# Greasy pocket, charged rim: working through a minibinder against an acetyltransferase

The target is a putative acetyltransferase from Hyphomicrobiales, and the difficulty with this site is that it asks for two kinds of chemistry at once. Its helices offer a hydrophobic patch built from Phe19, Val23, Ala44 and Phe47. Close by are strands carrying Trp70, Asp72, Ser86, Leu87 and Gly88, and around these sit charged groups of both signs: Arg34, Arg49, Lys146 and Arg150 on one hand, Glu81 and Glu121 on the other. A binder has to fill the greasy part without stranding the polar part.

The starting design is a 72-residue minibinder. Helix 1 lies along the hydrophobic patch, a loop crosses the strands, and helix 2 runs past the acidic residues. The structures here, and every call on whether a substitution helped, hurt or did nothing, were computed, not measured.

Target sequence: MDITEVRIRPITEADAESFRQAVGTVARERIYIRLTDAPSAEGALAFVRSNIEHGNPQFVAEHDGAIVGWCDIVRPSLEAERHCGSLGMGIIPGWREHGIGRRLIHATLEAADDAEFLRVELTVNAHNERAIRLYRRVGFVEEGRKQKARFLEGEFRDVLVMGRLLAPRSSSGRLEGS

Starting design: NFSPAMQALVDELKRLIEELLSLIFQLGYFPGDPSPDSKDPIQQRIIRQIKNTLEQMKEVVEEMIETAKEES

## 1. Gly32Asp

Residue 32 sits in the binder's loop. Swapping in Gly32Asp was predicted to leave the minibinder a weaker binder of the target, so the starting design stayed the working design. Gly32 had made only slight contact with the target's Arg34 and Arg150, while Asp32 formed salt bridges with both. Elsewhere, the binder lost the backbone hydrogen bond from Leu27 to Arg34 and the contact between Pro41 and Val161. Perhaps the larger, charged side chain disturbed its neighbours by more than its new salt bridges repaid.

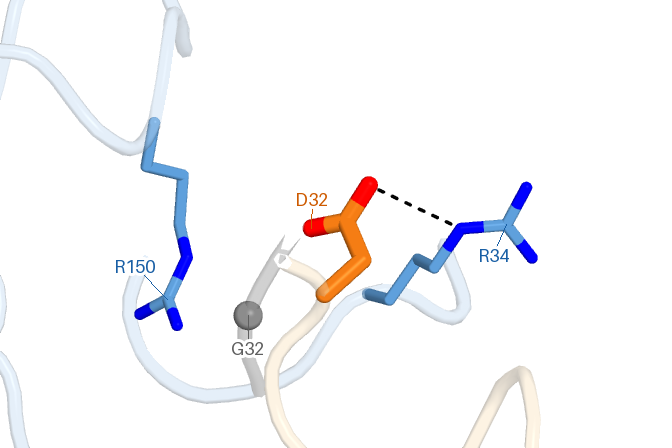
Close-up of Gly32Asp with the target's Arg34 and Arg150; the old side chain is gray, the new one orange and the target's residues blue. Here and below, any dashes link polar atoms that lie close in one sampled model; the discussion ignores those that don't recur across predictions.

## 2. Gln49Glu

Residue 49 is on helix 2. Predicted affinity following Gln49Glu turned out higher, and the substitution was carried forward into the working design. Gln49 had rested against the target's Pro76 and Leu78, with its side chain hydrogen-bonded to the backbone of Ser77. Glu49 kept that hydrogen bond and touched Pro76 and Ser77, but it also put a negative charge near the target's Glu81, and the binder's Arg45 lost its salt bridges to Glu81 and Glu121. These contacts don't explain the gain.

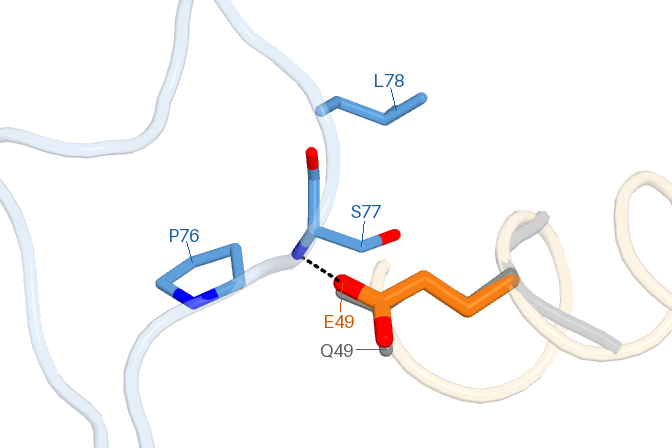
Close-up of Gln49Glu with the target's Pro76, Ser77 and Leu78.

## 3. Glu18Lys + Phe25Tyr + Phe30Glu + Arg48Ala

These substitutions touched helix 1, the loop and helix 2 together. Relative to the working design, predicted binding deteriorated badly, and none of them was kept. Beforehand, Glu18 paired with the target's Arg49, Phe25 filled the patch around Phe19, Ala44 and Phe47, Phe30 lay on Ser86, Leu87 and Gly88, and Arg48 paired with Glu81. Afterwards the model couldn't place the binder reliably, so there are no new contacts to interpret. One plausible factor is that the set removed both hydrophobic surface and matched charges, but nothing here says which substitution mattered most.

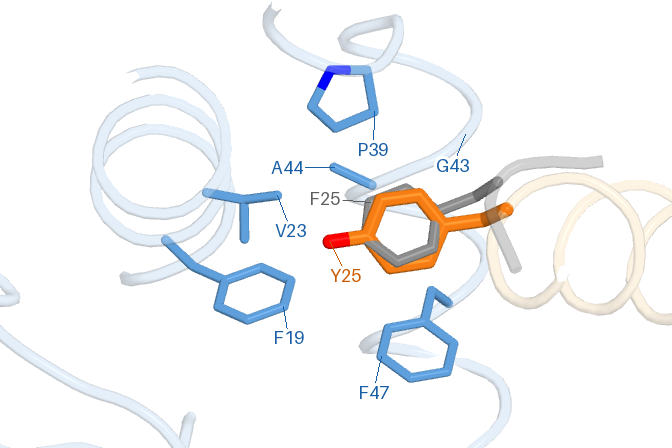
Close-up of Phe25Tyr with the target's Phe19, Val23, Pro39, Gly43, Ala44 and Phe47.

## 4. Phe30Lys

Here the loop's Phe30 was changed alone. Following Phe30Lys, the minibinder was expected to bind the target far more weakly, and Phe30 stayed. The aromatic ring had covered Ser86, Leu87 and Gly88. Lys30 gave up that packing for a side-chain hydrogen bond to the backbone of Ser86, although Arg45 did regain its salt bridge with Glu81. The likely cost was the lost hydrophobic contact, with no acidic partner found for the new charge.

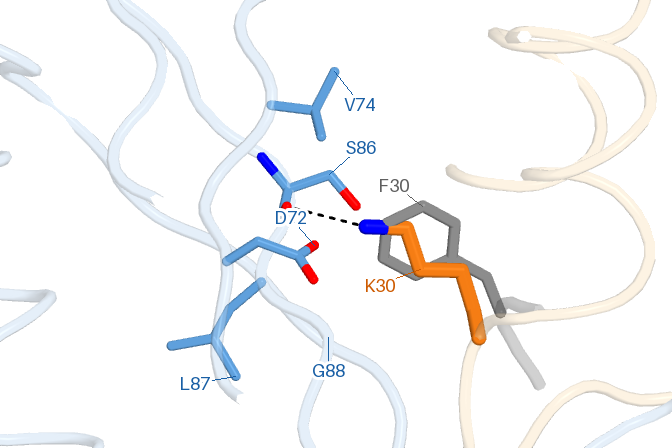
Close-up of Phe30Lys with the target's Asp72, Val74, Ser86, Leu87 and Gly88.

## 5. Gly28Thr

Gly28 closes helix 1, where its backbone hydrogen-bonded with the backbone of the target's Arg34 and Leu35. The Gly28Thr variant probably binds less strongly, by the prediction, so glycine was retained. Thr28 kept the link to Leu35 and rested against it, but lost the one to Arg34. Contacts from Glu18 to Ala46 and from Ser38 to Lys146 went too. A side chain may simply have been too bulky for this close backbone approach.

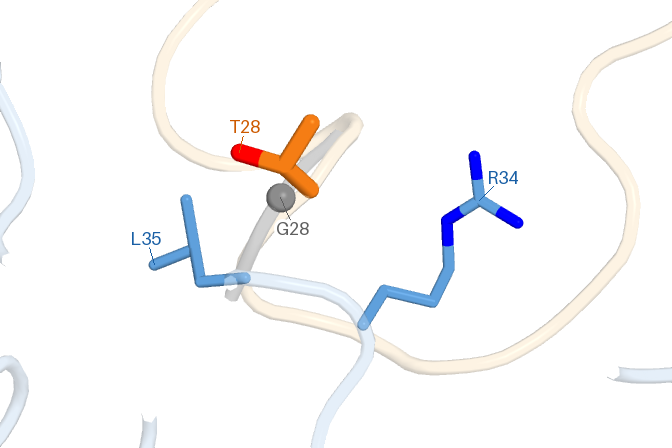
Close-up of Gly28Thr with the target's Arg34 and Leu35.

## 6. Gly28Val + Asp33Phe + Pro34Glu + Arg48Tyr

This set combined the end of helix 1, two loop positions and helix 2. With all of them in place, the working design was predicted to remain the better binder, and it went on unchanged. There were real gains: Phe33 lay against Lys146, Ala149 and Val159, and the binder's Glu34 formed a salt bridge with the target's Arg34. Against that, Val28 lost the backbone hydrogen bonds made by Gly28, and Tyr48 touched Leu78 instead of pairing with Glu81. Those losses may have outweighed the gains, though the set can't be divided into individual effects.

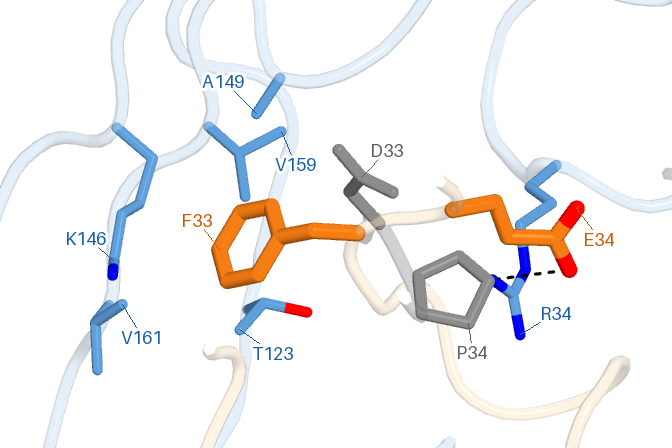
Close-up of Asp33Phe and Pro34Glu with the target's Arg34, Thr123, Lys146, Ala149, Val159 and Val161.

## 7. Glu18Tyr + Gly28Glu + Tyr29Arg + Pro41Lys

Tyr29 is in the loop, and Pro41 starts helix 2. Swapping in this set was predicted to leave a much weaker binder of the target, and all of it was dropped. Tyr29 had been doing double duty, with its ring among Val23, Phe47 and Trp70 and hydrogen bonds to Trp70, Asp72 and the backbone of Gly88. Pro41 had touched Val161. The new complex had no dependable placement, so the contacts can't explain the result. Losing Tyr29's aromatic ring is a reasonable suspect, not a proven cause.

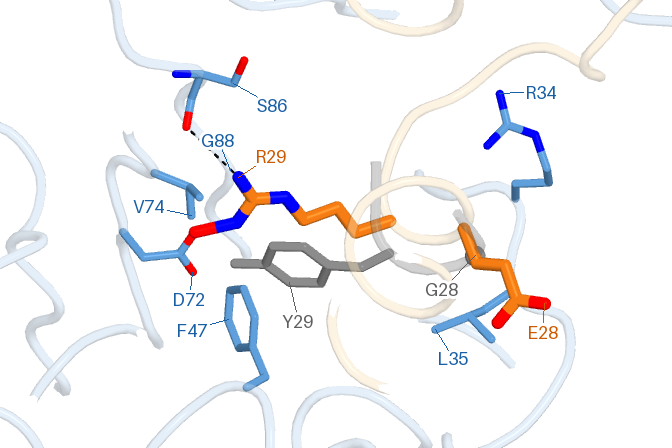
Close-up of Tyr29Arg and Gly28Glu with the target's Arg34, Leu35, Phe47, Asp72, Val74, Ser86 and Gly88.

## 8. Gly32Ala

This returned to loop position 32 with the smallest possible side chain. Predicted affinity following Gly32Ala turned out lower, and Gly32 was kept. Ala32 rested on the target's Arg34, which Gly32 had only grazed, and Pro31 reached Arg150. In exchange, the binder's Pro34 came away from Arg34, Glu18 left Ala46, and Ser38 lost its backbone hydrogen bond to Lys146. As with aspartate, added size here seems to have unsettled nearby contacts.

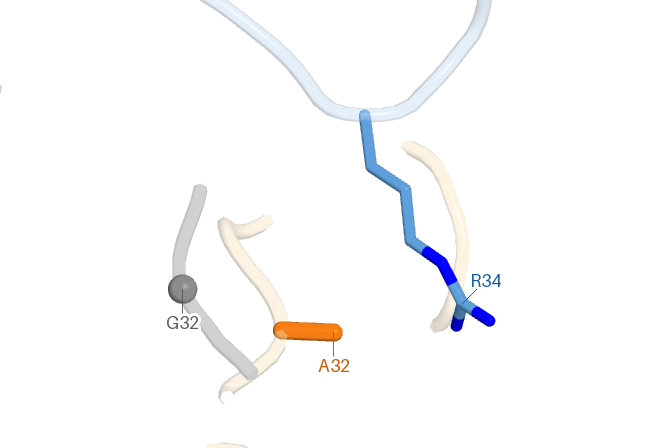
Close-up of Gly32Ala with the target's Arg34.

## 9. Glu18Met + Tyr29Phe + Phe30Ser + Asp40Gln

One helix 1 position and three loop positions changed together. Relative to the working design, predicted binding deteriorated sharply, and nothing was carried forward. Met18 still touched Ala46 but lost the salt bridge to Arg49. Phe29 stayed against Val23, Phe47 and Trp70 but couldn't make the tyrosine's side-chain hydrogen bonds. Ser30 gave up the packing on Ser86, Leu87 and Gly88, and Gln40 made only light contact, as Asp40 had. Lost polar and hydrophobic contacts both fit the outcome, but their shares are unknown.

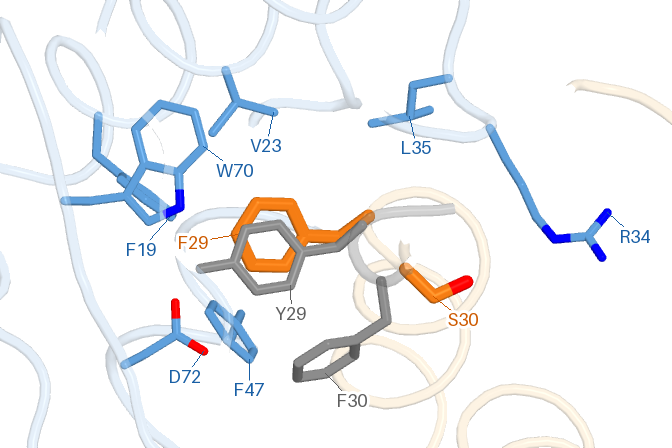
Close-up of Tyr29Phe and Phe30Ser with the target's Phe19, Val23, Arg34, Leu35, Phe47, Trp70 and Asp72.

## 10. Gly28Thr + Phe30Lys + Gly32Ala + Asp37Lys

Three substitutions already seen alone were combined here with a new one at loop position 37. Following this set, the minibinder was expected to bind the target more strongly, and all four entered the working design. Lys30 now formed a salt bridge with the target's Asp72 and hydrogen-bonded to Ser86. Ala32 made backbone hydrogen bonds to Thr123 and Arg150 and nestled against Thr123, Val124 and Val159. Thr28 touched the target only lightly, position 37 had no steady contact before or after, and Glu18 lost its salt bridge to Arg49. The loop appears to have found a different arrangement in which Lys30 had an acidic partner, so the credit belongs to the combination.

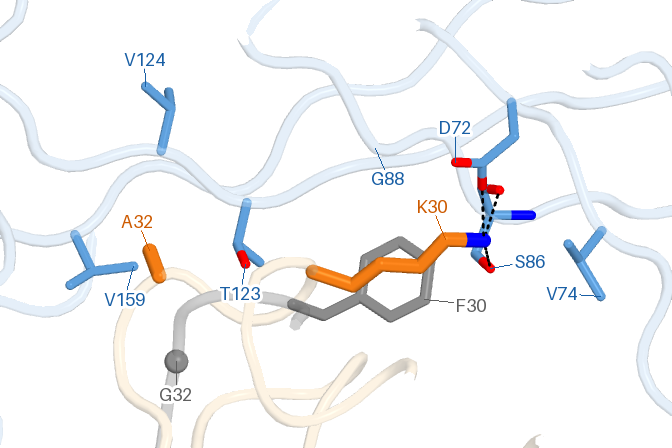
Close-up of Phe30Lys and Gly32Ala with the target's Asp72, Val74, Ser86, Gly88, Thr123, Val124 and Val159.

## 11. Ala8Glu

Ala8 lies on helix 1, away from the interface. The Ala8Glu variant probably binds about as strongly, by the prediction, and it wasn't adopted. Neither side chain had a lasting contact with the target, which fits the flat result.

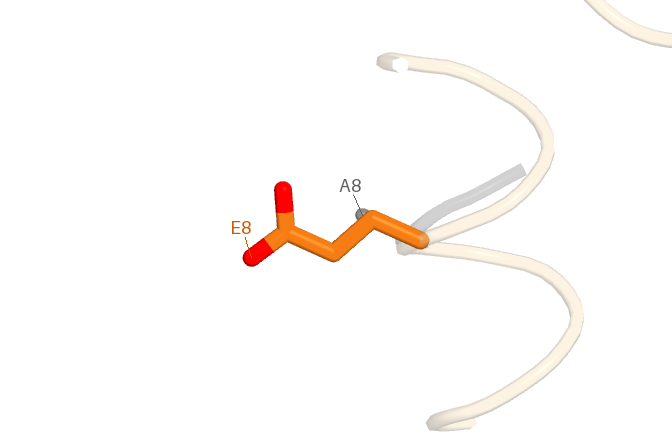
Close-up of Ala8Glu, with no target residue near enough to be drawn.

## 12. Leu21Gln + Gln26Asn + Tyr29Phe + Lys39Arg

Two helix 1 positions changed along with two in the loop. With this set in place, the working design was predicted to be much the better binder, and it stood. Gln21 kept the light contacts of Leu21, Asn26 still met Phe47, and Arg39 added a backbone hydrogen bond to Lys146. Phe29, however, lost the hydrogen bonds to Asp72 and Arg30 and the contacts with Phe47 and Gly88. The missing tyrosine hydroxyl may be part of the story, but the set doesn't isolate it.

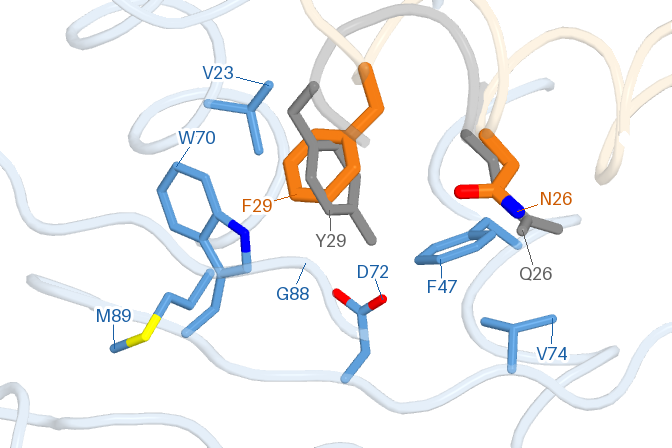
Close-up of Tyr29Phe and Gln26Asn with the target's Val23, Phe47, Trp70, Asp72, Val74, Gly88 and Met89.

## 13. Gln43Ala

Gln43 is on helix 2 and had no steady contact with the target. Swapping in Gln43Ala was predicted to leave the minibinder a stronger binder, and alanine joined the working design. Ala43 made no steady contact either. Elsewhere, Phe25 reached Arg20 and Pro31 gained a backbone hydrogen bond to Tyr32, while Lys30 lost its hydrogen bonds to Ser86. That mixed picture doesn't account for the improvement.

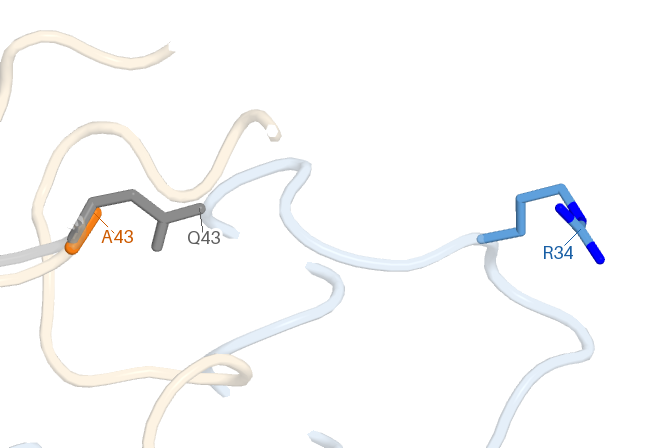
Close-up of Gln43Ala with the target's Arg34.

## 14. Phe25Met

This substitution tested the hydrophobic anchor on helix 1 by itself. Predicted affinity following Phe25Met turned out lower, so phenylalanine stayed. Phe25 had been surrounded by Phe19, Arg20, Val23, Pro39, Gly43, Ala44 and Phe47. Met25 kept most of that company but lost Arg20 and Gly43, and Ser22 came away from Ala46. Methionine is hydrophobic but not aromatic, and it probably filled the patch less well.

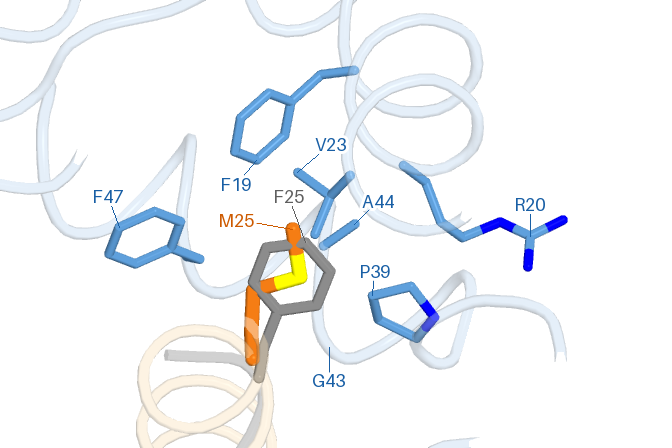
Close-up of Phe25Met with the target's Phe19, Arg20, Val23, Pro39, Gly43, Ala44 and Phe47.

## 15. Glu18Lys

Glu18, on helix 1, now only rested against the target's Ala46. Relative to the working design, predicted binding persisted essentially unchanged, and glutamate was kept. Lys18 touched Ala46 more lightly, while Lys30 regained a side-chain hydrogen bond to the backbone of Ser86. With the salt bridge to Arg49 already gone, reversing the charge probably had little left to disrupt.

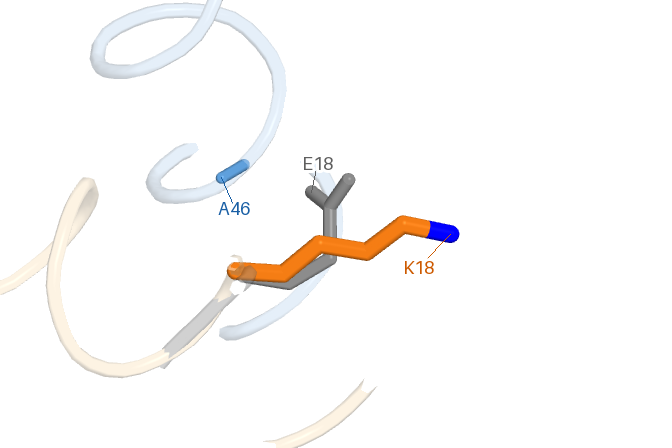
Close-up of Glu18Lys with the target's Ala46.

## 16. Lys30Phe

This put the original aromatic residue back into the altered loop. Following Lys30Phe, the minibinder was expected to bind the target far more weakly, and Lys30 was retained. Phe30 lay against Phe47, Val74, Ser86 and Leu87, and its backbone hydrogen-bonded to Thr123. But the salt bridge to Asp72 was gone, and Phe25 lost its contacts with Arg20 and Val23. In this loop, the extra hydrophobic contact apparently couldn't replace the matched charge.

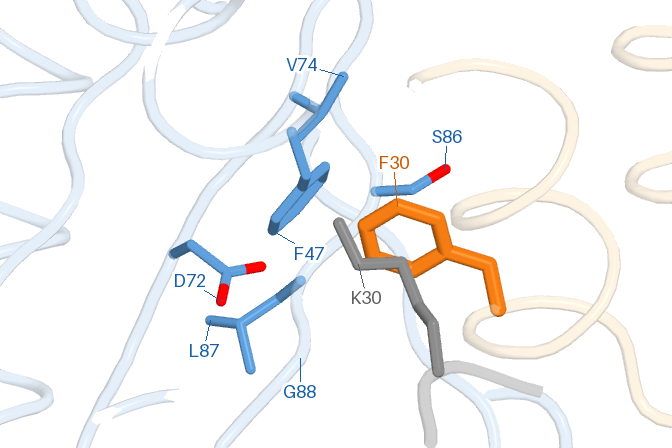
Close-up of Lys30Phe with the target's Phe47, Asp72, Val74, Ser86, Leu87 and Gly88.

## The best design, and what this target wants

The overall best was the working design after Gln43Ala. It carries Gln49Glu, Gly28Thr, Phe30Lys, Gly32Ala, Asp37Lys and Gln43Ala, and its predicted binding is far stronger than the starting design's.

Final design: NFSPAMQALVDELKRLIEELLSLIFQLTYKPADPSPKSKDPIAQRIIREIKNTLEQMKEVVEEMIETAKEES

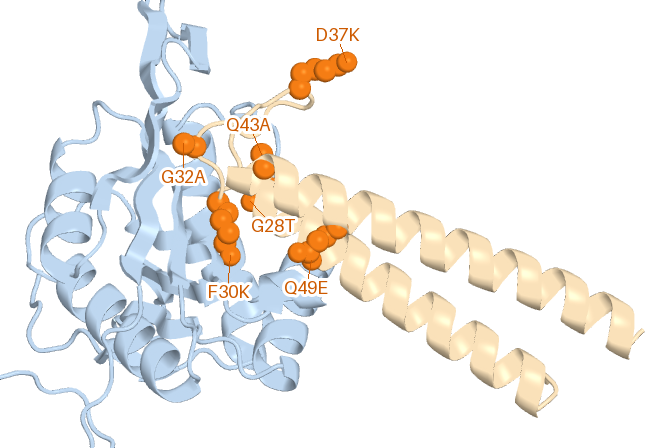
The whole final complex, with the target pale blue, the binder pale orange and the side chains that differ from the start shown as orange spheres.

The predictions favor a large aromatic at position 25, set into the patch around Phe19, Ala44 and Phe47; methionine was a step down. Position 29 seems to want tyrosine, which offers both a ring and a hydroxyl near Trp70 and Asp72. Every replacement there did much worse, but always in company, so that lesson is less certain.

Position 30 depends on its surroundings. Phenylalanine suited the original loop, and lysine suited the rearranged one, where it could pair with Asp72. Positions 28 and 32 behaved similarly: Thr28 and Ala32 each hurt alone but belonged to a set that helped. Loop positions here are best changed and judged together.

On helix 2, Glu49 beside Ser77 was favored, as was Ala43, though the contacts explain neither. Arg45 and Arg48 face the target's Glu81, with Glu121 also within Arg45's reach, so keeping them basic is sensible. Arg45 was never varied, and Arg48 was replaced only within sets that did worse. Position 18 tolerated a reversed charge in the later design, and position 8 hardly mattered.

What to avoid, on these predictions, is trimming the aromatic anchor at 25, placing a charge at 30 without a partner, or assuming that a new salt bridge will pay for itself. Asp32 gained salt bridges and was still predicted to bind more weakly.